Client: An arginine on one of the target's helices stands out at this site, with leucines and a lysine nearby. The target is a bacterial MPN domain-containing protein: MKMDAFNYDSQDEVIAAAIRFVEERATYTTETLQSPRASKDILRLRIGDKEREIFCVLYLNNQHQLLKVDELFMGTIDGAAVYPREIAKAALAHNAAAVILGHNHPSGITEPSSADRRITERIVSALGLLDIRVLDHVIVSTNSTFSFAEEGLL

My starting design is this 66-residue minibinder: SNEALKRMARLVREAVKGMPEERAEELVDIFFDIIEILSKKKFTPEDREELEELLRQFEEIVKENQ

Here is the predicted structure of the unmutated complex.
Amino acid sequence: MKMDAFNYDSQDEVIAAAIRFVEERATYTTETLQSPRASKDILRLRIGDKEREIFCVLYLNNQHQLLKVDELFMGTIDGAAVYPREIAKAALAHNAAAVILGHNHPSGITEPSSADRRITERIVSALGLLDIRVLDHVIVSTNSTFSFAEEGLL
Amino acid sequence: SNEALKRMARLVREAVKGMPEERAEELVDIFFDIIEILSKKKFTPEDREELEELLRQFEEIVKENQ
């Protein structure tokens, strides 16, 4: 039996470990989630290579430390919608002061669609009623990212 | 903007801190249902009845947390 420097026997295990590492750093320091780089890294690792669209919400406290990540399913054969009031419920349950939105485009093209823009506006409006800020919406693929905030869309 | 709506939102934020998650989710649903009715262009008698019941439920839940 090998020494069991049990690194990572599959690509999925390596990805899961990388996600845990990045999320642990964000939880123990405040520096990462005010940076576009940190949110892009978390989202690319979690959902960047998924074969279906997944919508994520990162819930943050007043110090912008990561409290929770929710992975929601956006596209199914029957179509699933992201509901702004459900995000509001979760944000209040986690005592979040802010959120970062993210989703992937399996196509690899990270430009936002009109639907992406509309759901972003609805979430900003709903959370804004409760004084919860949407800091960014990041679209990811395997090799590319798009940030609404960097492009002046937020 | 609407001062009554701002006061309702503040009450929601404060009340949910001290209540069970299921009750908090109910309060949030009621809050957004109220907003949806108030946003309608056409306000029917049925909408008025629904709004009055939602406001009663809103006040009841908020009062429980005081």
């Amino acid at each position: 039996m090998k020494m069991d420097a049990f690194n990572y026997d599959s690509q999925d295990e390596v990805i899961a470990a990388a996600i845990r590492f990045v999320e642990e750093r964000a939880t123990y320091t405040t520096e990462t989630l005010q940076s576009p780089r940190a949110s892009k890294d978390i989202l690319r690792l979690r959902i960047g290579d998924k074969e279906r669209e997944i919508f994520c919400v990162l819930y943050l406290n007043n110090q912008h430390q990561l409290l929770k990540v929710d992975e929601l399913f956006m596209g199914t054969i029957d179509g699933a919608a992201v509901y702004p009031r459900e995000i509001a419920k979760a944000a209040l349950a986690h005592n979040a002061a802010a959120v970062i939105l993210g989703h992937n485009h399996p196509s690899g093209i990270t430009e936002p669609s009109s639907a992406d823009r509309r759901i972003t506006e609805r979430i900003v409006s709903a959370l804004g009623l409760l004084d919860i800020r949407v800091l960014d919406h990041v679209i990811v693929s395997t090799n590319s990212t798009f940030s609404f905030a960097e492009e002046g869309l937020l | 903007s609407n001062e009554a709506l701002k006061r309702m939102a503040r009450l929601v934020r404060e009340a949910v801190k001290g209540m069970p998650e299921e009750r908090a989710e109910e309060l949030v649903d009621i809050f957004f249902d109220i907003i949806e009715i108030l946003s309608k262009k056409k306000f029917t008698p049925e909408d008025r009845e629904e709004l009055e019941e939602l406001l009663r439920q809103f006040e009841e839940i908020v009062k429980e947390n005081q």

How do they meet?

Consultant: All structures and outcomes here are computed, and none is a laboratory measurement. That arginine is the target's R85, which forms salt bridges with D29, D33 and E36 on the binder's second helix. F32, on the same helix, lies against it and neighboring nonpolar residues. The binder's first helix meets the target's L92, L130 and D131. Each mutant is compared with the incumbent, the best design so far.

Client: What does F43P do to the binder?

Consultant: It ranks higher than the start and becomes the incumbent. Position 43 is in a loop, and neither residue keeps steady contact with the target, so the contacts don't explain the gain. Proline restricts the backbone and may help the loop hold its shape.

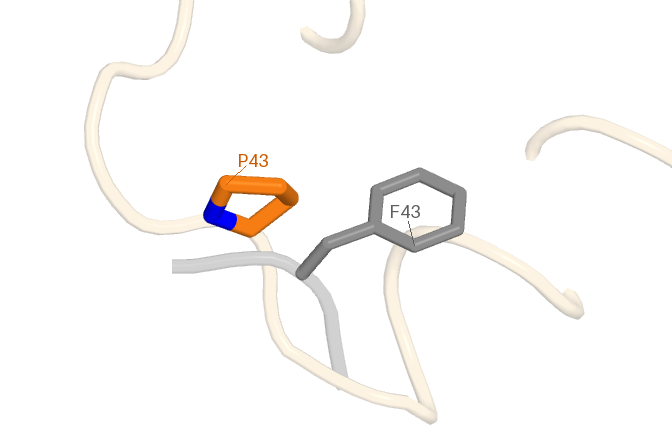
Close-up of F43P, with the old side chain gray and the new one orange; target residues, blue in these close-ups, are too distant to appear here. Each close-up shows one of several predicted models, with close polar atoms joined by dashes; some don't hold up in repeat predictions, and the text doesn't count them.

Client: And D33N, on the second helix?

Consultant: It underperforms badly in silico. The binder's D33 pairs with the target's R85, whereas the mutant has no reliable predicted placement on the target. Asparagine is nearly the same size but neutral, which suggests that the charge matters.

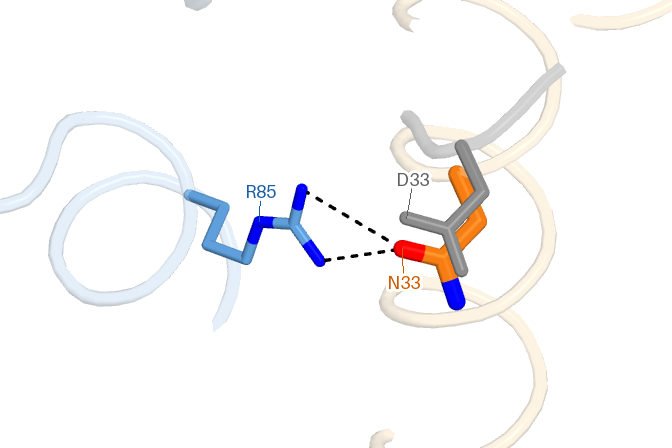
D33N beside the target's R85.

Client: What about D33G?

Consultant: The calculation strongly disfavors it and cannot settle on a bound arrangement. Glycine offers nothing to pair with the target's R85, and its flexibility may also loosen the helix.

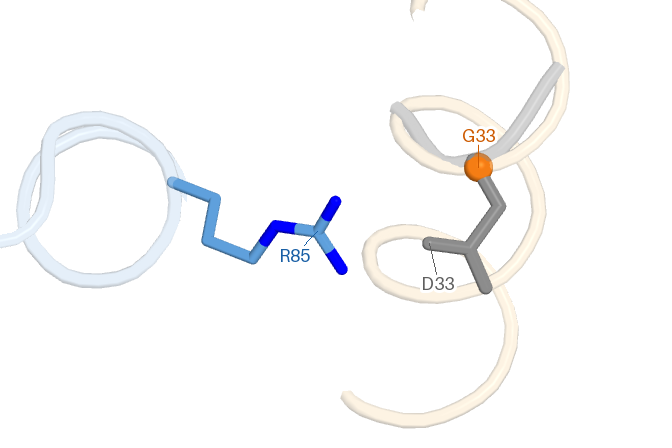
D33G laid onto the earlier design's pose, with the target's R85.

Client: How does F32L fare?

Consultant: It comes out far behind in the prediction. The binder's F32 rests against the target's R85, A88, A126 and L130, but with leucine the complex becomes uncertain. Though hydrophobic, leucine probably cannot cover the surface that a flat aromatic ring does.

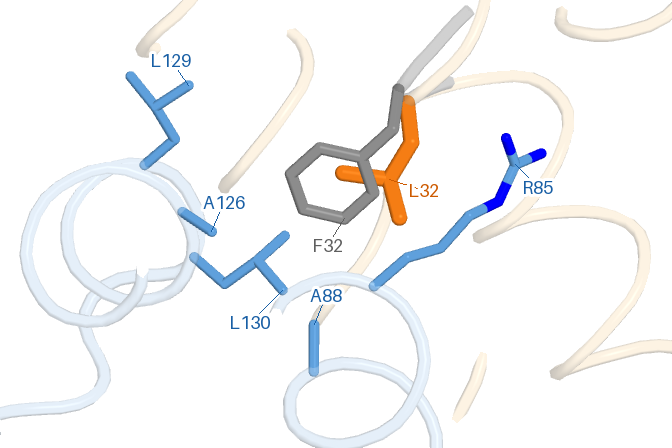
F32L among the target's R85, A88, A126, L129 and L130.

Client: What happens with V12E, on the first helix?

Consultant: That substitution is predicted to be very damaging. The binder's valine sits against the target's L130, and the mutant yields no trustworthy docking. Pressing a carboxylate against a leucine would cost it water without supplying a partner charge.

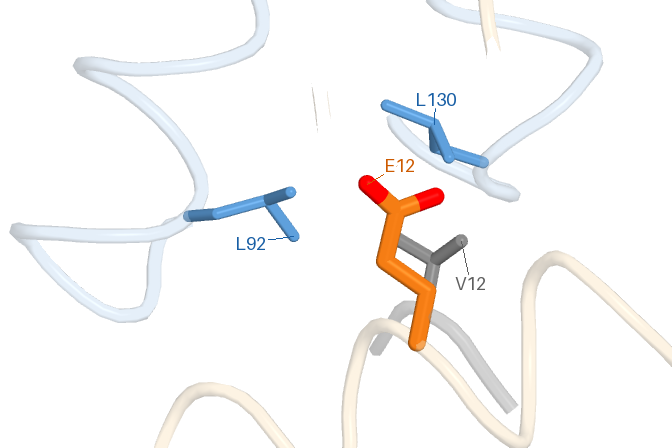
V12E near the target's L92 and L130.

Client: And D29N?

Consultant: It ranks much lower, with no dependable binding mode. The binder's D29 bridges the target's R85 and K89, while lying near the like charge of E86. A neutral amide would ease that repulsion, but the salt bridges seem to be worth more.

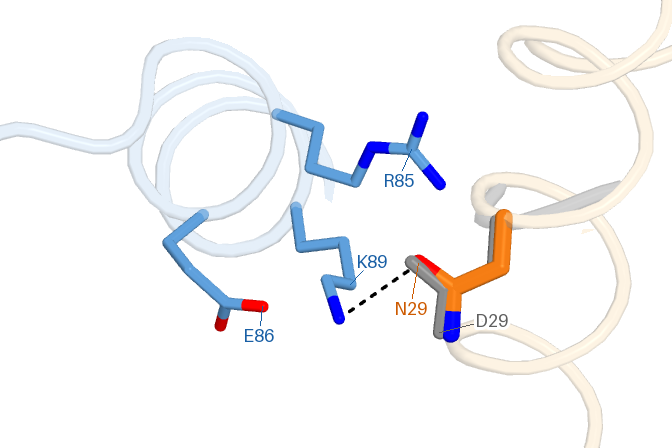
D29N with the target's R85, E86 and K89.

Client: What does the prediction make of V28R?

Consultant: It falls far behind the incumbent. The binder's V28 nestles against the target's K89, and with arginine the binder's position is unresolved. A long, positive side chain could both crowd and repel that lysine.

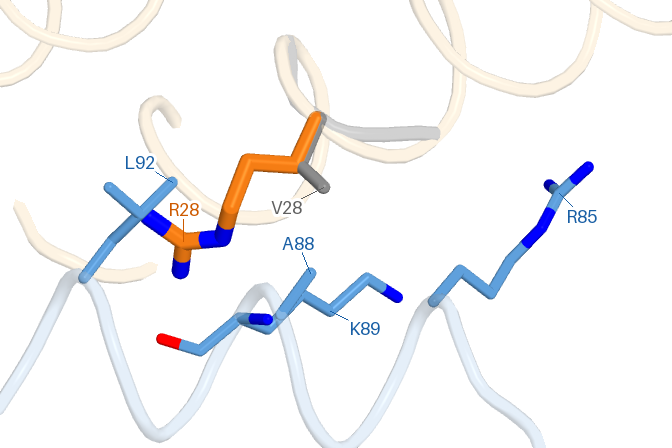
V28R laid onto the earlier design's pose, with the target's R85, A88, K89 and L92.

Client: And the opposite charge, V28E?

Consultant: Also heavily disfavored by the calculation, and again without a convincing complex. Glutamate might in principle pair with the target's K89. Since both charges fare poorly, I infer that this spot suits a compact, nonpolar group against the lysine's hydrocarbon stem.

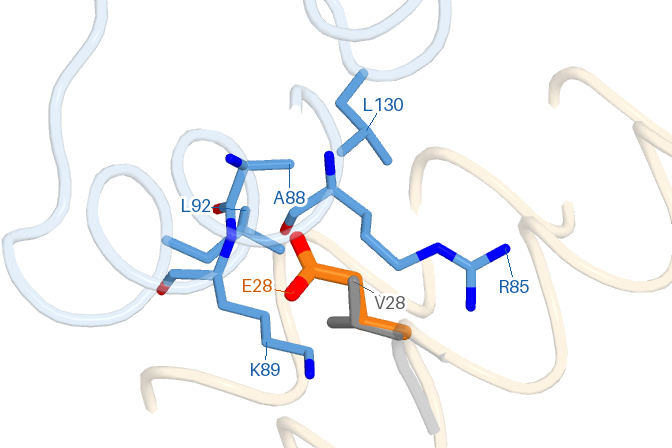
V28E laid onto the earlier design's pose, with the target's R85, A88, K89, L92 and L130.

Client: How about E36K?

Consultant: It underperforms by a wide margin in silico, and no clear bound structure emerges. The binder's E36 forms a salt bridge with the target's R85, so the reversal presumably turns attraction into repulsion.

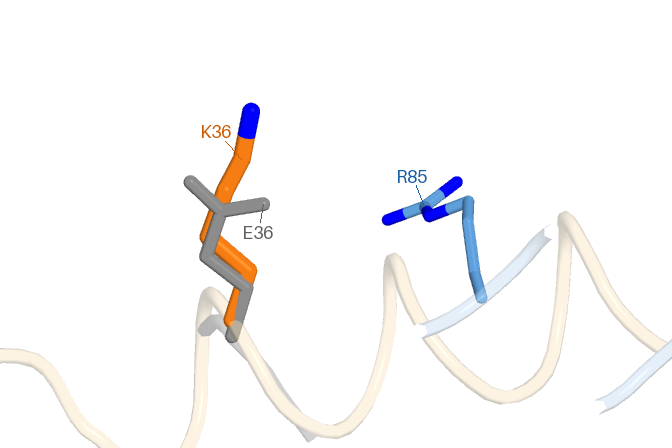
E36K laid onto the earlier design's pose, with the target's R85.

Client: What of F32W?

Consultant: The mutant ranks far lower and cannot be placed with confidence. Tryptophan is aromatic too, but its larger ring system may not fit where phenylalanine lies between the target's R85, A88, A126 and L130. Together with leucine, it points to a need for a particular shape.

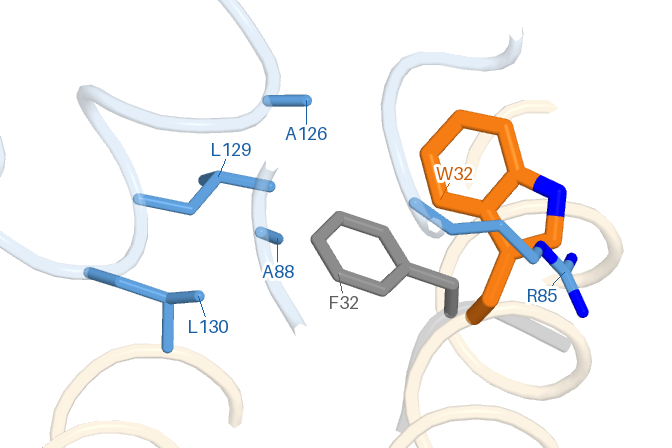
F32W laid onto the earlier design's pose, with the target's R85, A88, A126, L129 and L130.

Client: Where does E25N land?

Consultant: Far ahead in the prediction, so it joins F43P in the incumbent. Both glutamate and asparagine lean on the target's K89 from the binder's second helix, and the contacts leave the gain unexplained. The glutamate has no salt bridge there, so a shorter, neutral side chain may give up little.

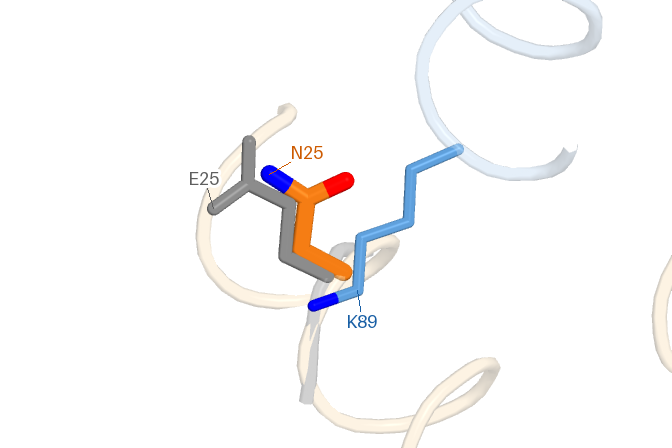
E25N beside the target's K89.

Client: And D29E?

Consultant: The calculation disfavors it strongly against the new incumbent. Glutamate keeps the salt bridges to the target's R85 and K89, stays near E86, and adds packing against K89. Those contacts don't account for the drop, though the extra carbon may strain the geometry. Taken with D29N, this suggests that both charge and length matter.

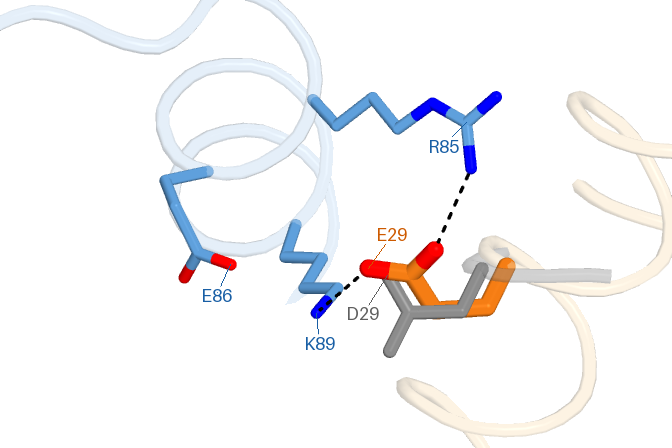
D29E with the target's R85, E86 and K89.

Client: What does F32M give?

Consultant: A much lower rank. Methionine still reaches the target's R85 and A126 but loses A88 and L130, and the binder's neighboring F31 comes away from the target's L129. A slim, flexible chain apparently fills this space less well than phenylalanine.

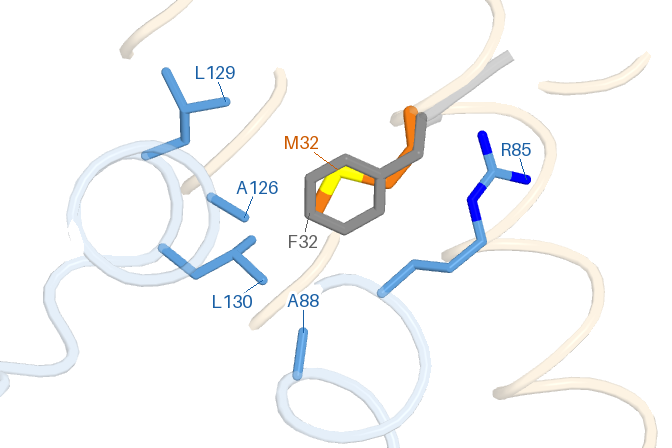
F32M among the target's R85, A88, A126, L129 and L130.

Client: How does D33Y compare?

Consultant: It is predicted to be severely damaging, leaving the docking in doubt. Tyrosine can stack against arginine, but there is no sign that this replaces the aspartate's salt bridge to the target's R85.

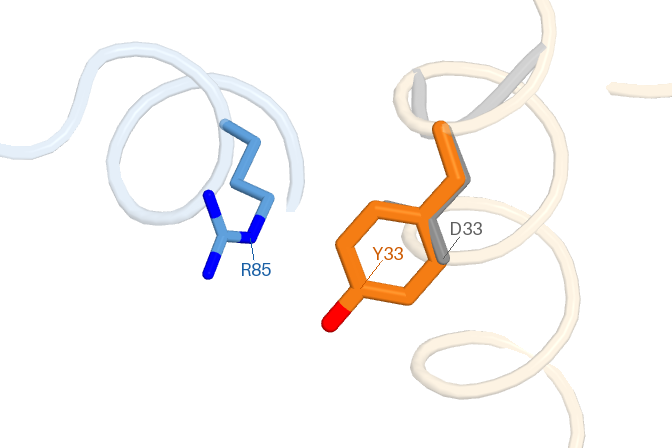
D33Y beside the target's R85.

Client: And D33L?

Consultant: It too comes out far behind, with no credible predicted complex. Leucine suits helices well, so helix stability alone is an unlikely explanation at this position. What asparagine, glycine, tyrosine and leucine all lack is a negative charge for the target's R85.

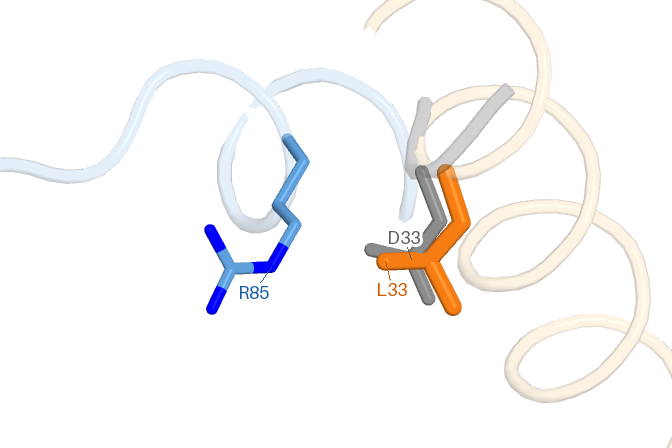
D33L beside the target's R85.

Client: What is the effect of F31Y?

Consultant: It underperforms in silico, though by a more moderate margin. On the binder's second helix, the ring still packs against the target's L129 and L130, and the new hydroxyl hydrogen-bonds to the backbone of L129. The binder's F32 gains contact with L129, its R13 stops packing against L130, and its D29 is no longer close to the target's E86. The added bond may not repay that shift or the cost of taking a hydroxyl out of water, so phenylalanine stays.

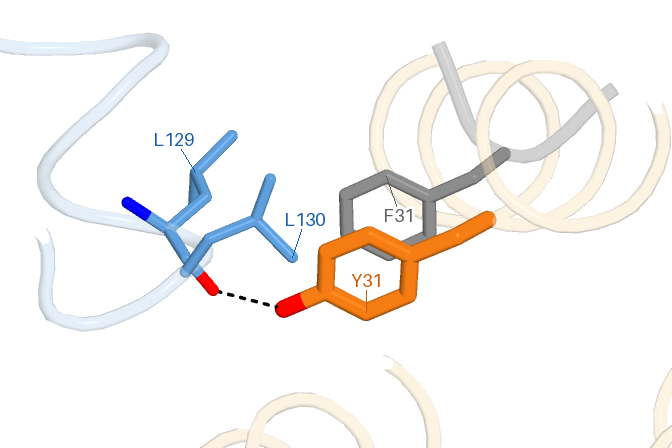
F31Y against the target's L129 and L130.

Client: What about A9G, on the first helix?

Consultant: It outperforms the incumbent in silico and is carried forward with F43P and E25N. Alanine and glycine alike only graze the target's L129 and L130. The binder's R13 loses its salt bridge to the target's D131, and its F32 loses contact with L130, so the contacts offer no reason for the gain. Removing the methyl group might let the helix settle differently.

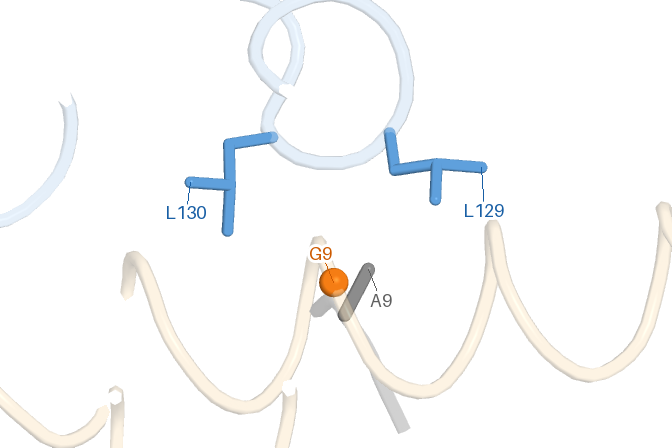
A9G near the target's L129 and L130.

Client: And E21R?

Consultant: It is predicted to be tolerated, ranking about level, and the incumbent stands. Either side chain just brushes the target's A93 from the binder's second helix, which probably explains why reversing the charge matters so little.

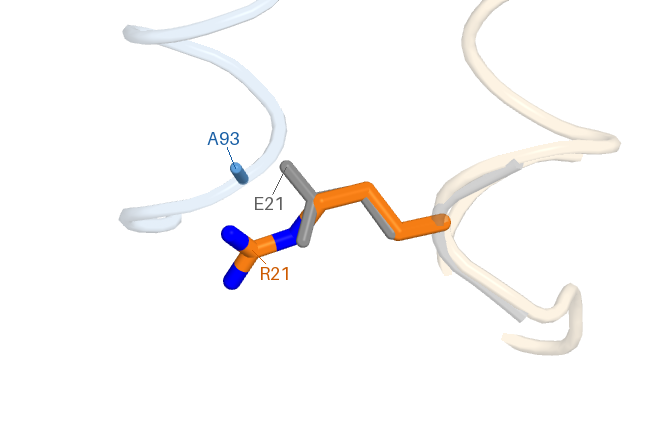
E21R near the target's A93.

Client: How does K17R do?

Consultant: The ranking is essentially unchanged, so lysine stays on the binder's first helix. It has only a glancing contact with the target's N95, and arginine has no steady contact at all. This looks like a peripheral position.

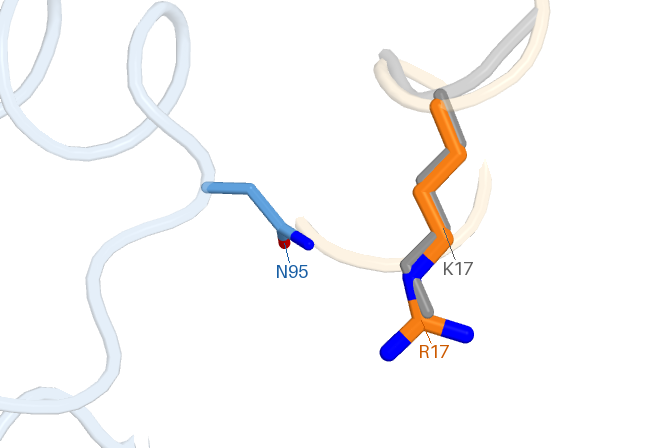
K17R near the target's N95.

Client: Which design is best overall?

Consultant: The one carrying A9G, E25N and F43P, which ranks far higher than the start and has a confidently predicted interface: SNEALKRMGRLVREAVKGMPEERANELVDIFFDIIEILSKKKPTPEDREELEELLRQFEEIVKENQ

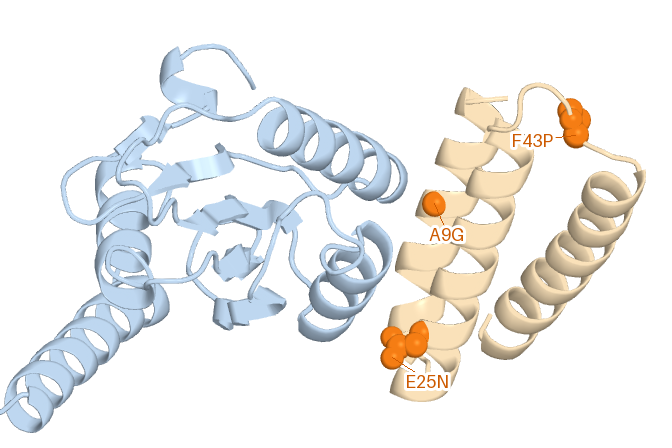
The whole final complex, with the target pale blue, the binder pale orange and the side chains that differ from the start as orange spheres.

Client: So what does this target want from a binder?

Consultant: The predictions favor acidic side chains around the target's R85 and K89, next to closely fitted nonpolar packing. On the binder, that means aspartate at 29 and 33. They also favor glutamate over lysine at 36, although its salt bridge is not among the final model's contacts.

Phenylalanine is preferred at binder position 32, against the target's R85, A88 and A126, and at 31, against L129 and L130. Valines at 12 and 28 cover the target's L130 and K89. The binder's V16 and I35 meet the target's L92 and L129, and its R13 hydrogen-bonds to the backbone of L130 and D131, but these positions are untested.

The calculation also prefers asparagine at binder position 25, glycine at 9 and proline at 43, for reasons the contacts leave open, while 17 and 21 accept arginine. It argues against neutralizing 29 or 33, lengthening 29, making 36 positive, charging 12 or 28, reshaping 32, or adding a hydroxyl at 31.